# Fitting a nanobody to a hydrophobic patch among acidic residues

The site on this target, a DUF7674 domain-containing protein from Planctomycetia, posed a mixed chemical problem. Its helices presented leucine, alanine and phenylalanine side chains among several glutamates, so a binder had to cover the nonpolar surface without stranding those charges away from water. All structures and outcomes here came from computation, and none was measured.

Target sequence: MSAGREEFLSRLAANFPDVVAGFGPYSAGLLHCEVGDFRQATERAMDNGRLWEAERHFRLVAELLAVAGPELRNALEISYLEDLALGEFTPRGTEPCGSGCHGN

Starting nanobody (VHH): QVQLVESGGGLVQAGGSLRLSCGASGTTDGIFLVGWYRQASGKQRELVASILESGNTRYADSVKGRFTISRDNAKNTVYLQMNSLKPEDTAVYYCKAFQILGWRLVSYWGQGTQVTVSS

A model of the two together, with the target as the first chain:
């Protein structure tokens, strides 16, 4: 059985409960927004020099990609990996999740 | 290690076209995104277009409708077709690849290729 939103949230809550607790008020039920909130937590860890924490985030992403179904894979590719990679040229926080989420 | 080599730059008249190529070699497994960037003299490097492993593309507003990014997996090459070129498109164009390798996110730049658009 391929991993979907429920597996993503379950694994995130088990490994990074503070990330899930910090999800934005408009993210619940919107996979791309939830994945985007996770990406922003990774960005904050990197910005604050907590590189070991960021590596734990990347590890979970890699593990999920190995078993992800199409919807989760798309969200991880676009709302996590692509946005993380391209964020260097797009200011963080200029696209609130409710208006800037992919795949909605 | 991944090595990227750009080609296809040159001098062209306004309104003309060029096709840039970014050839990738080395350990290319795990490359999930390739982007074309440009840097005009005295300015910061900016994203022009990007393509995901899945084929999804993204463009800067200033090039939408004129530039097309595409990929040929058999040749391990990403292209940027640039049409309706303007003097404002004059810049060094770089490709950048992003790779997830094990538990790490890494990136690589090419050496760049000059594009000059004359009036």
């Amino acid at each position: 059985m391929s991993a979907g939103r429920e597996e993503f949230l379950s694994r995130l809550a088990a490994n990074f409960p503070d990330v899930v607790a910090g999800f934005g008020p408009y993210s619940a039920g919107l996979l791309h927004c939830e994945v985007g909130d996770f990406r922003q937590a990774t960005e904050r860890a990197m910005d604050n020099g907590r590189l070991w924490e960021a590596e734990r985030h990347f590890r979970l992403v890699a593990e999920l990609l190995a078993v992800a179904g199409p919807e989760l894979r798309n969200a991880l590719e676009i709302s996590y990996l692509e946005d993380l990679a391209l964020g260097e040229f797009t200011p963080r926080g200029t696209e609130p999740c409710g208006s800037g989420c992919h795949g909605n | 290690q991944v090595q990227l080599v750009e080609s296809g730059g040159g001098l062209v008249q306004a309104g003309g076209s060029l096709r840039l190529s970014c050839g990738a070699s080395g350990t290319t497994d795990g490359i999930f995104l390739v982007g074309w960037y440009r840097q005009a003299s005295g300015k910061q490097r900016e994203l022009v277009a990007s393509i995901l492993e899945s084929g999804n593309t993204r463009y800067a507003d200033s090039v939408k409708g004129r530039f097309t990014i595409s990929r040929d997996n058999a040749k391990n090459t990403v292209y940027l077709q640039m049409n309706s070129l303007k003097p404002e498109d004059t810049a060094v164009y770089y490709c950048k690849a992003f790779q997830i390798l094990g538990w790490r996110l890494v990136s690589y730049w090419g050496q760049g290729t000059q594009v000059t658009v004359s009036s």

Residues are numbered sequentially along each chain, not by an antibody scheme. Every mutation was in the binder, and each candidate was built from and compared with the current lead, initially the starting design.

## CDR3 along the target helices

Swapping in F98L+I100R was predicted to leave a much weaker binder. In CDR3, F98 had rested on target A85, while I100 had grazed target A62 and L81. The candidate could not be placed reliably, though a smaller side chain at 98 and a charge beside nonpolar surface were both plausible costs.

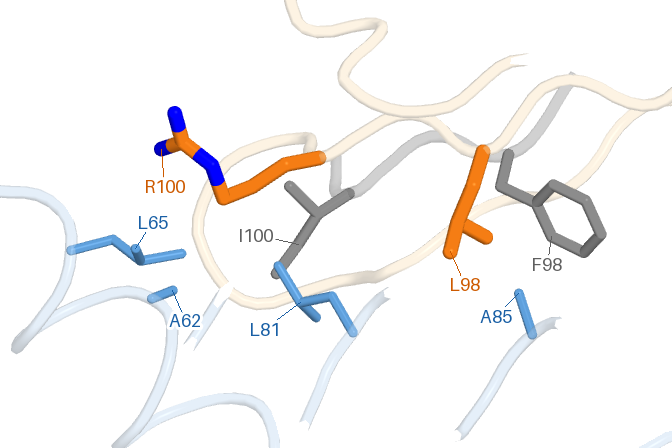
F98L+I100R near target A62, L65, L81 and A85, with old side chains gray, new ones orange and target residues blue. Only one of the repeated predictions is pictured each time, with dashes for its possible hydrogen bonds; the description keeps to bonds found in a majority of the models.

Under F98Y+W103Y, predicted affinity moved downward. Binder W103 had lain against target R59, A62 and E63, and F98 against A85. Each tyrosine brought a hydroxyl that may have lacked a partner, but the binding geometry was too uncertain to tell.

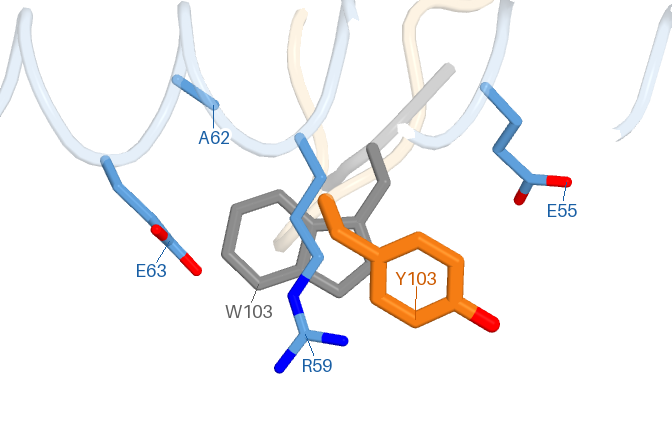
W103Y beside target E55, R59, A62 and E63.

## CDR2, CDR1 and the surface around target E82

The binder bearing S54H+R58S was predicted to engage the target far less tightly than the current lead. Binder S54 had only brushed target E77, whereas binder R58 had lain against E82 and L86 and formed salt bridges with E82 and D83. No dependable complex emerged. Serine could supply neither arginine's reach nor its charge, which made that mutation the likelier cause.

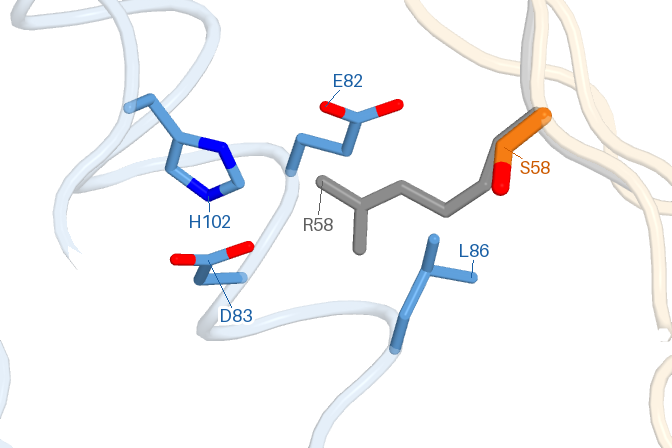
R58S, laid onto the earlier design's pose, with target E82, D83, L86 and H102.

With S54P+N56D in place, the binder was expected to hold the target much more loosely. These CDR2 residues had made only glancing contact with target E77 and I78, respectively, and the candidate's position was unresolved. Proline may have distorted the loop, or aspartate may have been repelled by the acidic surface.

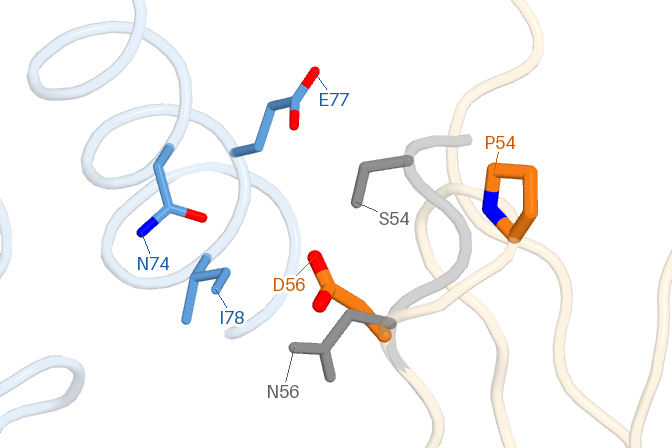
S54P+N56D, laid onto the earlier design's pose, with target N74, E77 and I78.

For L52Y+R104K, the interface was computed to bind far worse. Binder L52 had leaned on target E82, and R104 in CDR3 had formed a salt bridge with target E55. Tyrosine added bulk, while lysine kept the charge but gave up arginine's broad hydrogen-bonding group. Without a trustworthy structure, neither could be singled out.

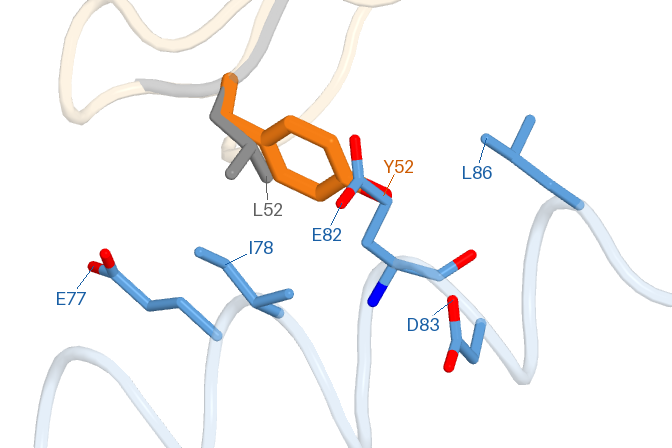
L52Y, laid onto the earlier design's pose, with target E77, I78, E82, D83 and L86.

When L33S+I100G was modeled, the complex was greatly destabilized. L33 in CDR1 had covered target E82 and L86, and I100 had sat loosely by A62 and L81. The model found no convincing arrangement, perhaps because both mutations removed nonpolar surface and glycine also loosened CDR3.

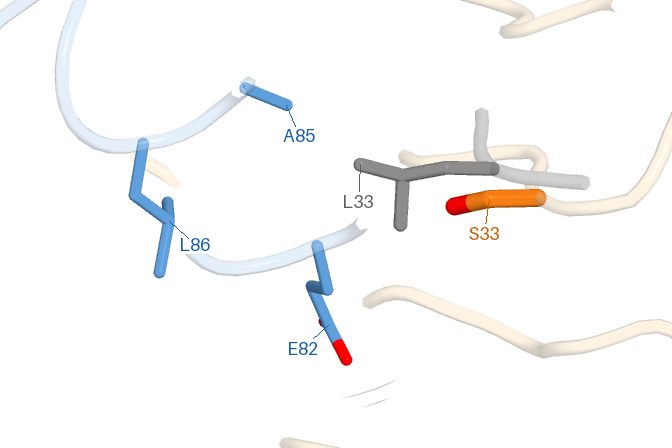
L33S beside target E82, A85 and L86.

Swapping in L52R+F98I gave a much weaker predicted binder, with no well-defined position on the target. Arginine might seem a natural partner for target E82, but L52 had met that residue through packing, and binder R58 already paired with its charge. Isoleucine also removed the ring over target A85, so the cause remained ambiguous.

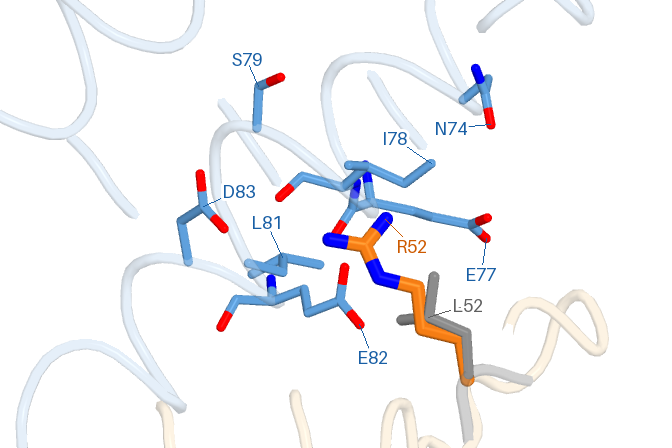
L52R, laid onto the earlier design's pose, with target N74, E77, I78, S79, L81, E82 and D83.

Under F32M+I100G, computed affinity fell steeply. F32 in CDR1 had covered target L81 and A85, with I100 also skimming L81. No credible complex replaced those contacts. Flexible methionine and a glycine may have left this patch poorly filled, and the starting design remained the current lead.

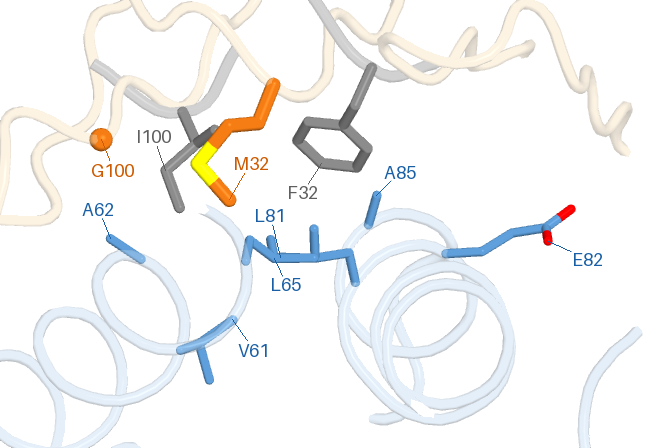
F32M+I100G near target V61, A62, L65, L81, E82 and A85.

## CDR3 against target F58 and L84

The binder bearing G102N+W103F was predicted to engage the target far more tightly, and it became the current lead. Where W103 had touched target R59, A62 and E63, F103 lay against F58 and R59, suggesting that the smaller ring settled better beside the target's phenylalanine. G102 had grazed A62, while N102 made no lasting contact, although it could have reshaped the loop. Elsewhere, binder S54 gained a hydrogen bond to target E77, and L33 lost contact with E82.

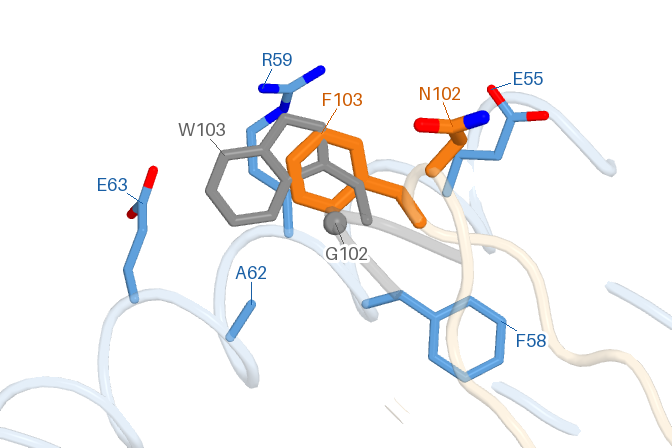
G102N+W103F with target E55, F58, R59, A62 and E63.

Once F98D+L105R was introduced, the binder was predicted to bind more tightly, and both mutations were carried forward. D98 still rested on target A85. R105 kept leucine's contacts with target F58 and L84, presumably through its long aliphatic stem, and added a hydrogen bond to the L84 backbone. Binder L33 picked up target E82 and A85, and framework R45 reached target F89, so the gain may have been spread across the interface.

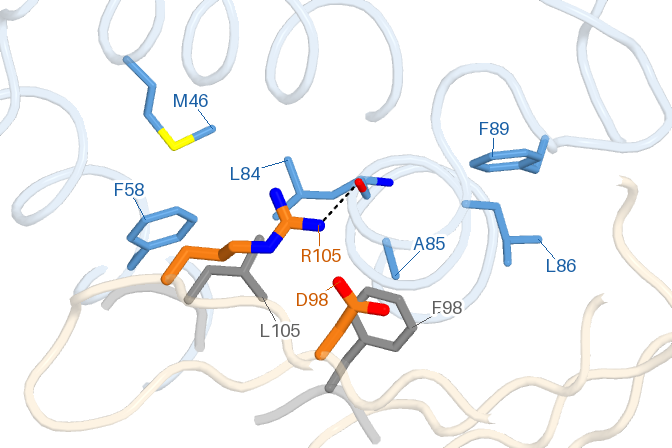
F98D+L105R with target M46, F58, L84, A85, L86 and F89.

## Around target A85

For L33E+D98S, the modeled interface bound far worse. Binder L33 had spanned target E82, A85 and L86, with D98 also on A85. The candidate's placement was unreliable, but a glutamate next to E82 and nonpolar side chains would plausibly suffer both repulsion and loss of hydration.

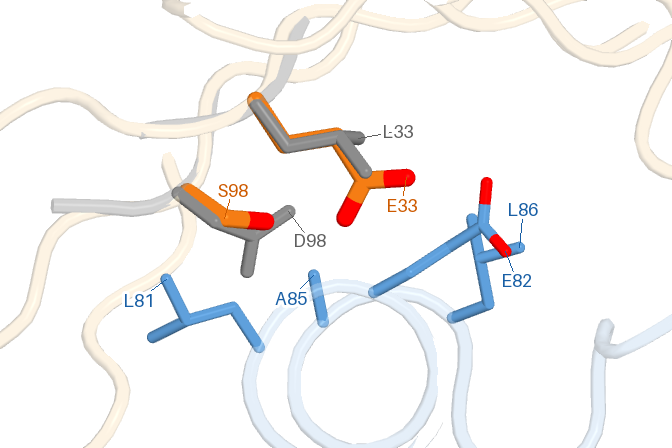
L33E+D98S, laid onto the earlier design's pose, with target L81, E82, A85 and L86.

When L52V+D98F was modeled, the complex was strongly destabilized. V52 kept leucine's contacts with target E77 and E82, and F98 still touched A85. Binder R58 gained a salt bridge with target D83, but R45 left F89 and binder K96 lost a hydrogen bond to the A85 backbone. The mutated residues' own contacts did not explain so large a drop.

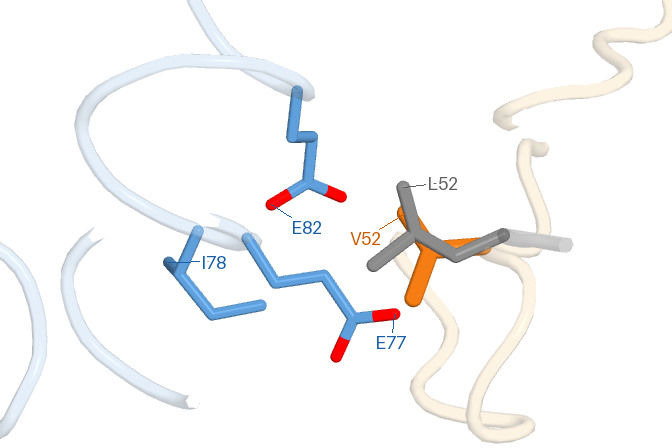
L52V beside target E77, I78 and E82.

Swapping in D98N+R105L left a weaker predicted binder. N98 stayed on target A85, while L105 kept F58 and L84 and added M46 but gave up the backbone hydrogen bond. Binder L33 slipped off A85, and K96 again lost its hydrogen bond there. Since that bond vanished with both F98 and N98, aspartate may have helped position the lysine.

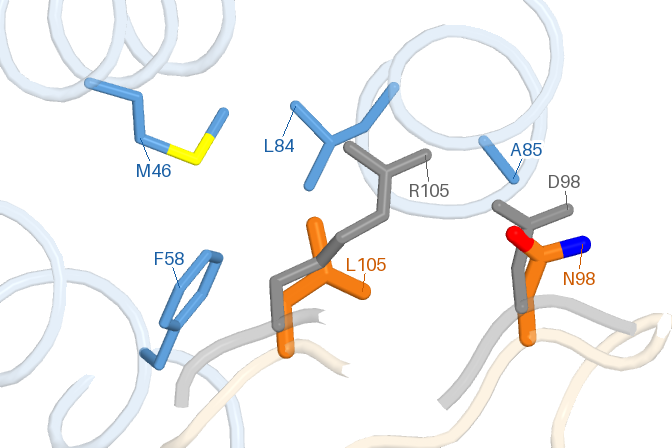
D98N+R105L with target M46, F58, L84 and A85.

## The aromatic surface at target F58

Under L33I+F103Y, predicted affinity dropped sharply, and no clear binding arrangement was found. Binder F103 had lain against target E55, F58 and R59, and L33 across E82, A85 and L86. Either the added hydroxyl or isoleucine's branching near the backbone could have spoiled a close fit.

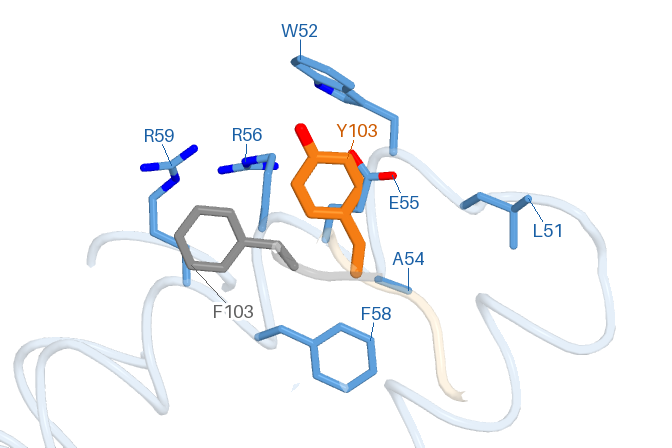
F103Y, laid onto the earlier design's pose, with target L51, W52, A54, E55, R56, F58 and R59.

The binder bearing L33M+F103Y was expected to engage the target less tightly than the current lead. Both new residues kept their predecessors' partners, leaving the decline largely unexplained. Binder R58 gained target L86 and K96 formed a salt bridge with E88, while R45 lost F89. With Y103 common to both candidates, the milder loss suggested that methionine suited position 33 better than isoleucine.

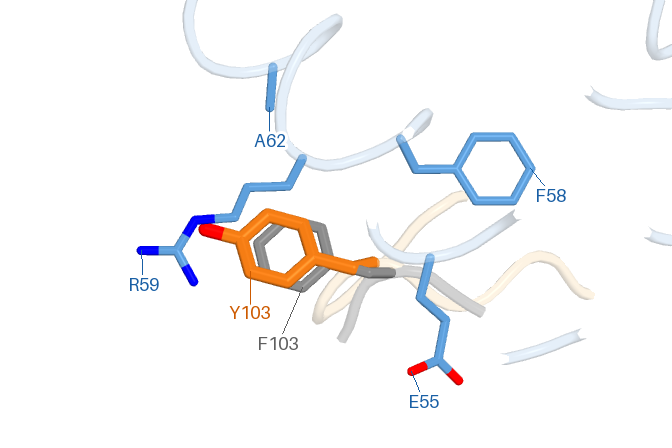
F103Y beside target E55, F58, R59 and A62.

Once R105Y+S107D was adopted, predicted binding tightened, making this the current lead. Y105 gave up arginine's hydrogen bond to the target L84 backbone but covered M46 as well as F58 and L84, a nonpolar cluster plausibly suited to a broad ring. Binder position 107 had no persistent target contact before or after, though an indirect contribution could not be excluded.

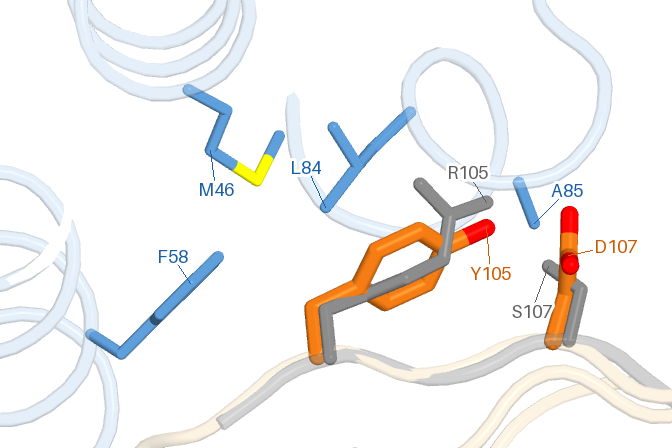
R105Y+S107D with target M46, F58, L84 and A85.

## What the target wanted from a binder

The best design overall carried F98D+G102N+W103F+L105Y+S107D. It was predicted to bind far better than the start, with a confidently modeled interface.

Final sequence: QVQLVESGGGLVQAGGSLRLSCGASGTTDGIFLVGWYRQASGKQRELVASILESGNTRYADSVKGRFTISRDNAKNTVYLQMNSLKPEDTAVYYCKADQILNFRYVDYWGQGTQVTVSS

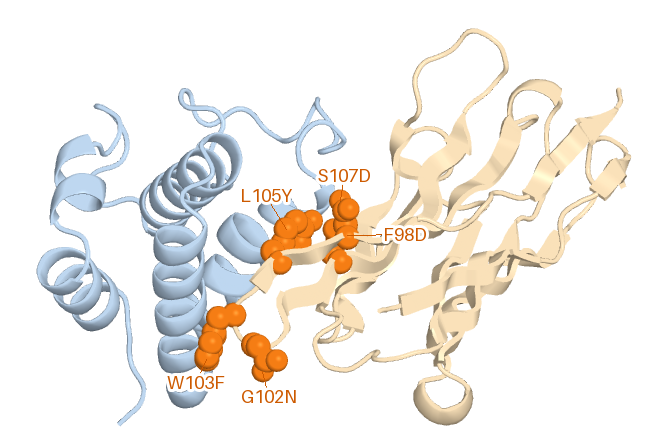
The final complex, with the target pale blue, the binder pale orange and side chains that differ from the start as orange spheres.

The predictions favored aromatic cover for target F58, with phenylalanine at binder position 103 and tyrosine at 105, supported by I100. Binder F32 and L33 supplied nonpolar cover around target L81 and A85, where D98 also sat and K96 bonded to the backbone. Framework Y37, R45 and L47 extended the interface over target L86, F89 and P91.

For the acidic residues, the favored designs kept arginine at binder 58 and 104, pairing with target E82 and E55. They also kept L52 against E82 and S54 as a hydrogen-bond donor to E77.

The predictions disfavored candidates with polar or beta-branched residues at binder 33, tyrosine at 103, glycine or arginine at 100, or replacements for F32, L52, S54, R58 or R104. Because every candidate paired its mutations, these preferences belonged to combinations, and no single mutation's effect was established.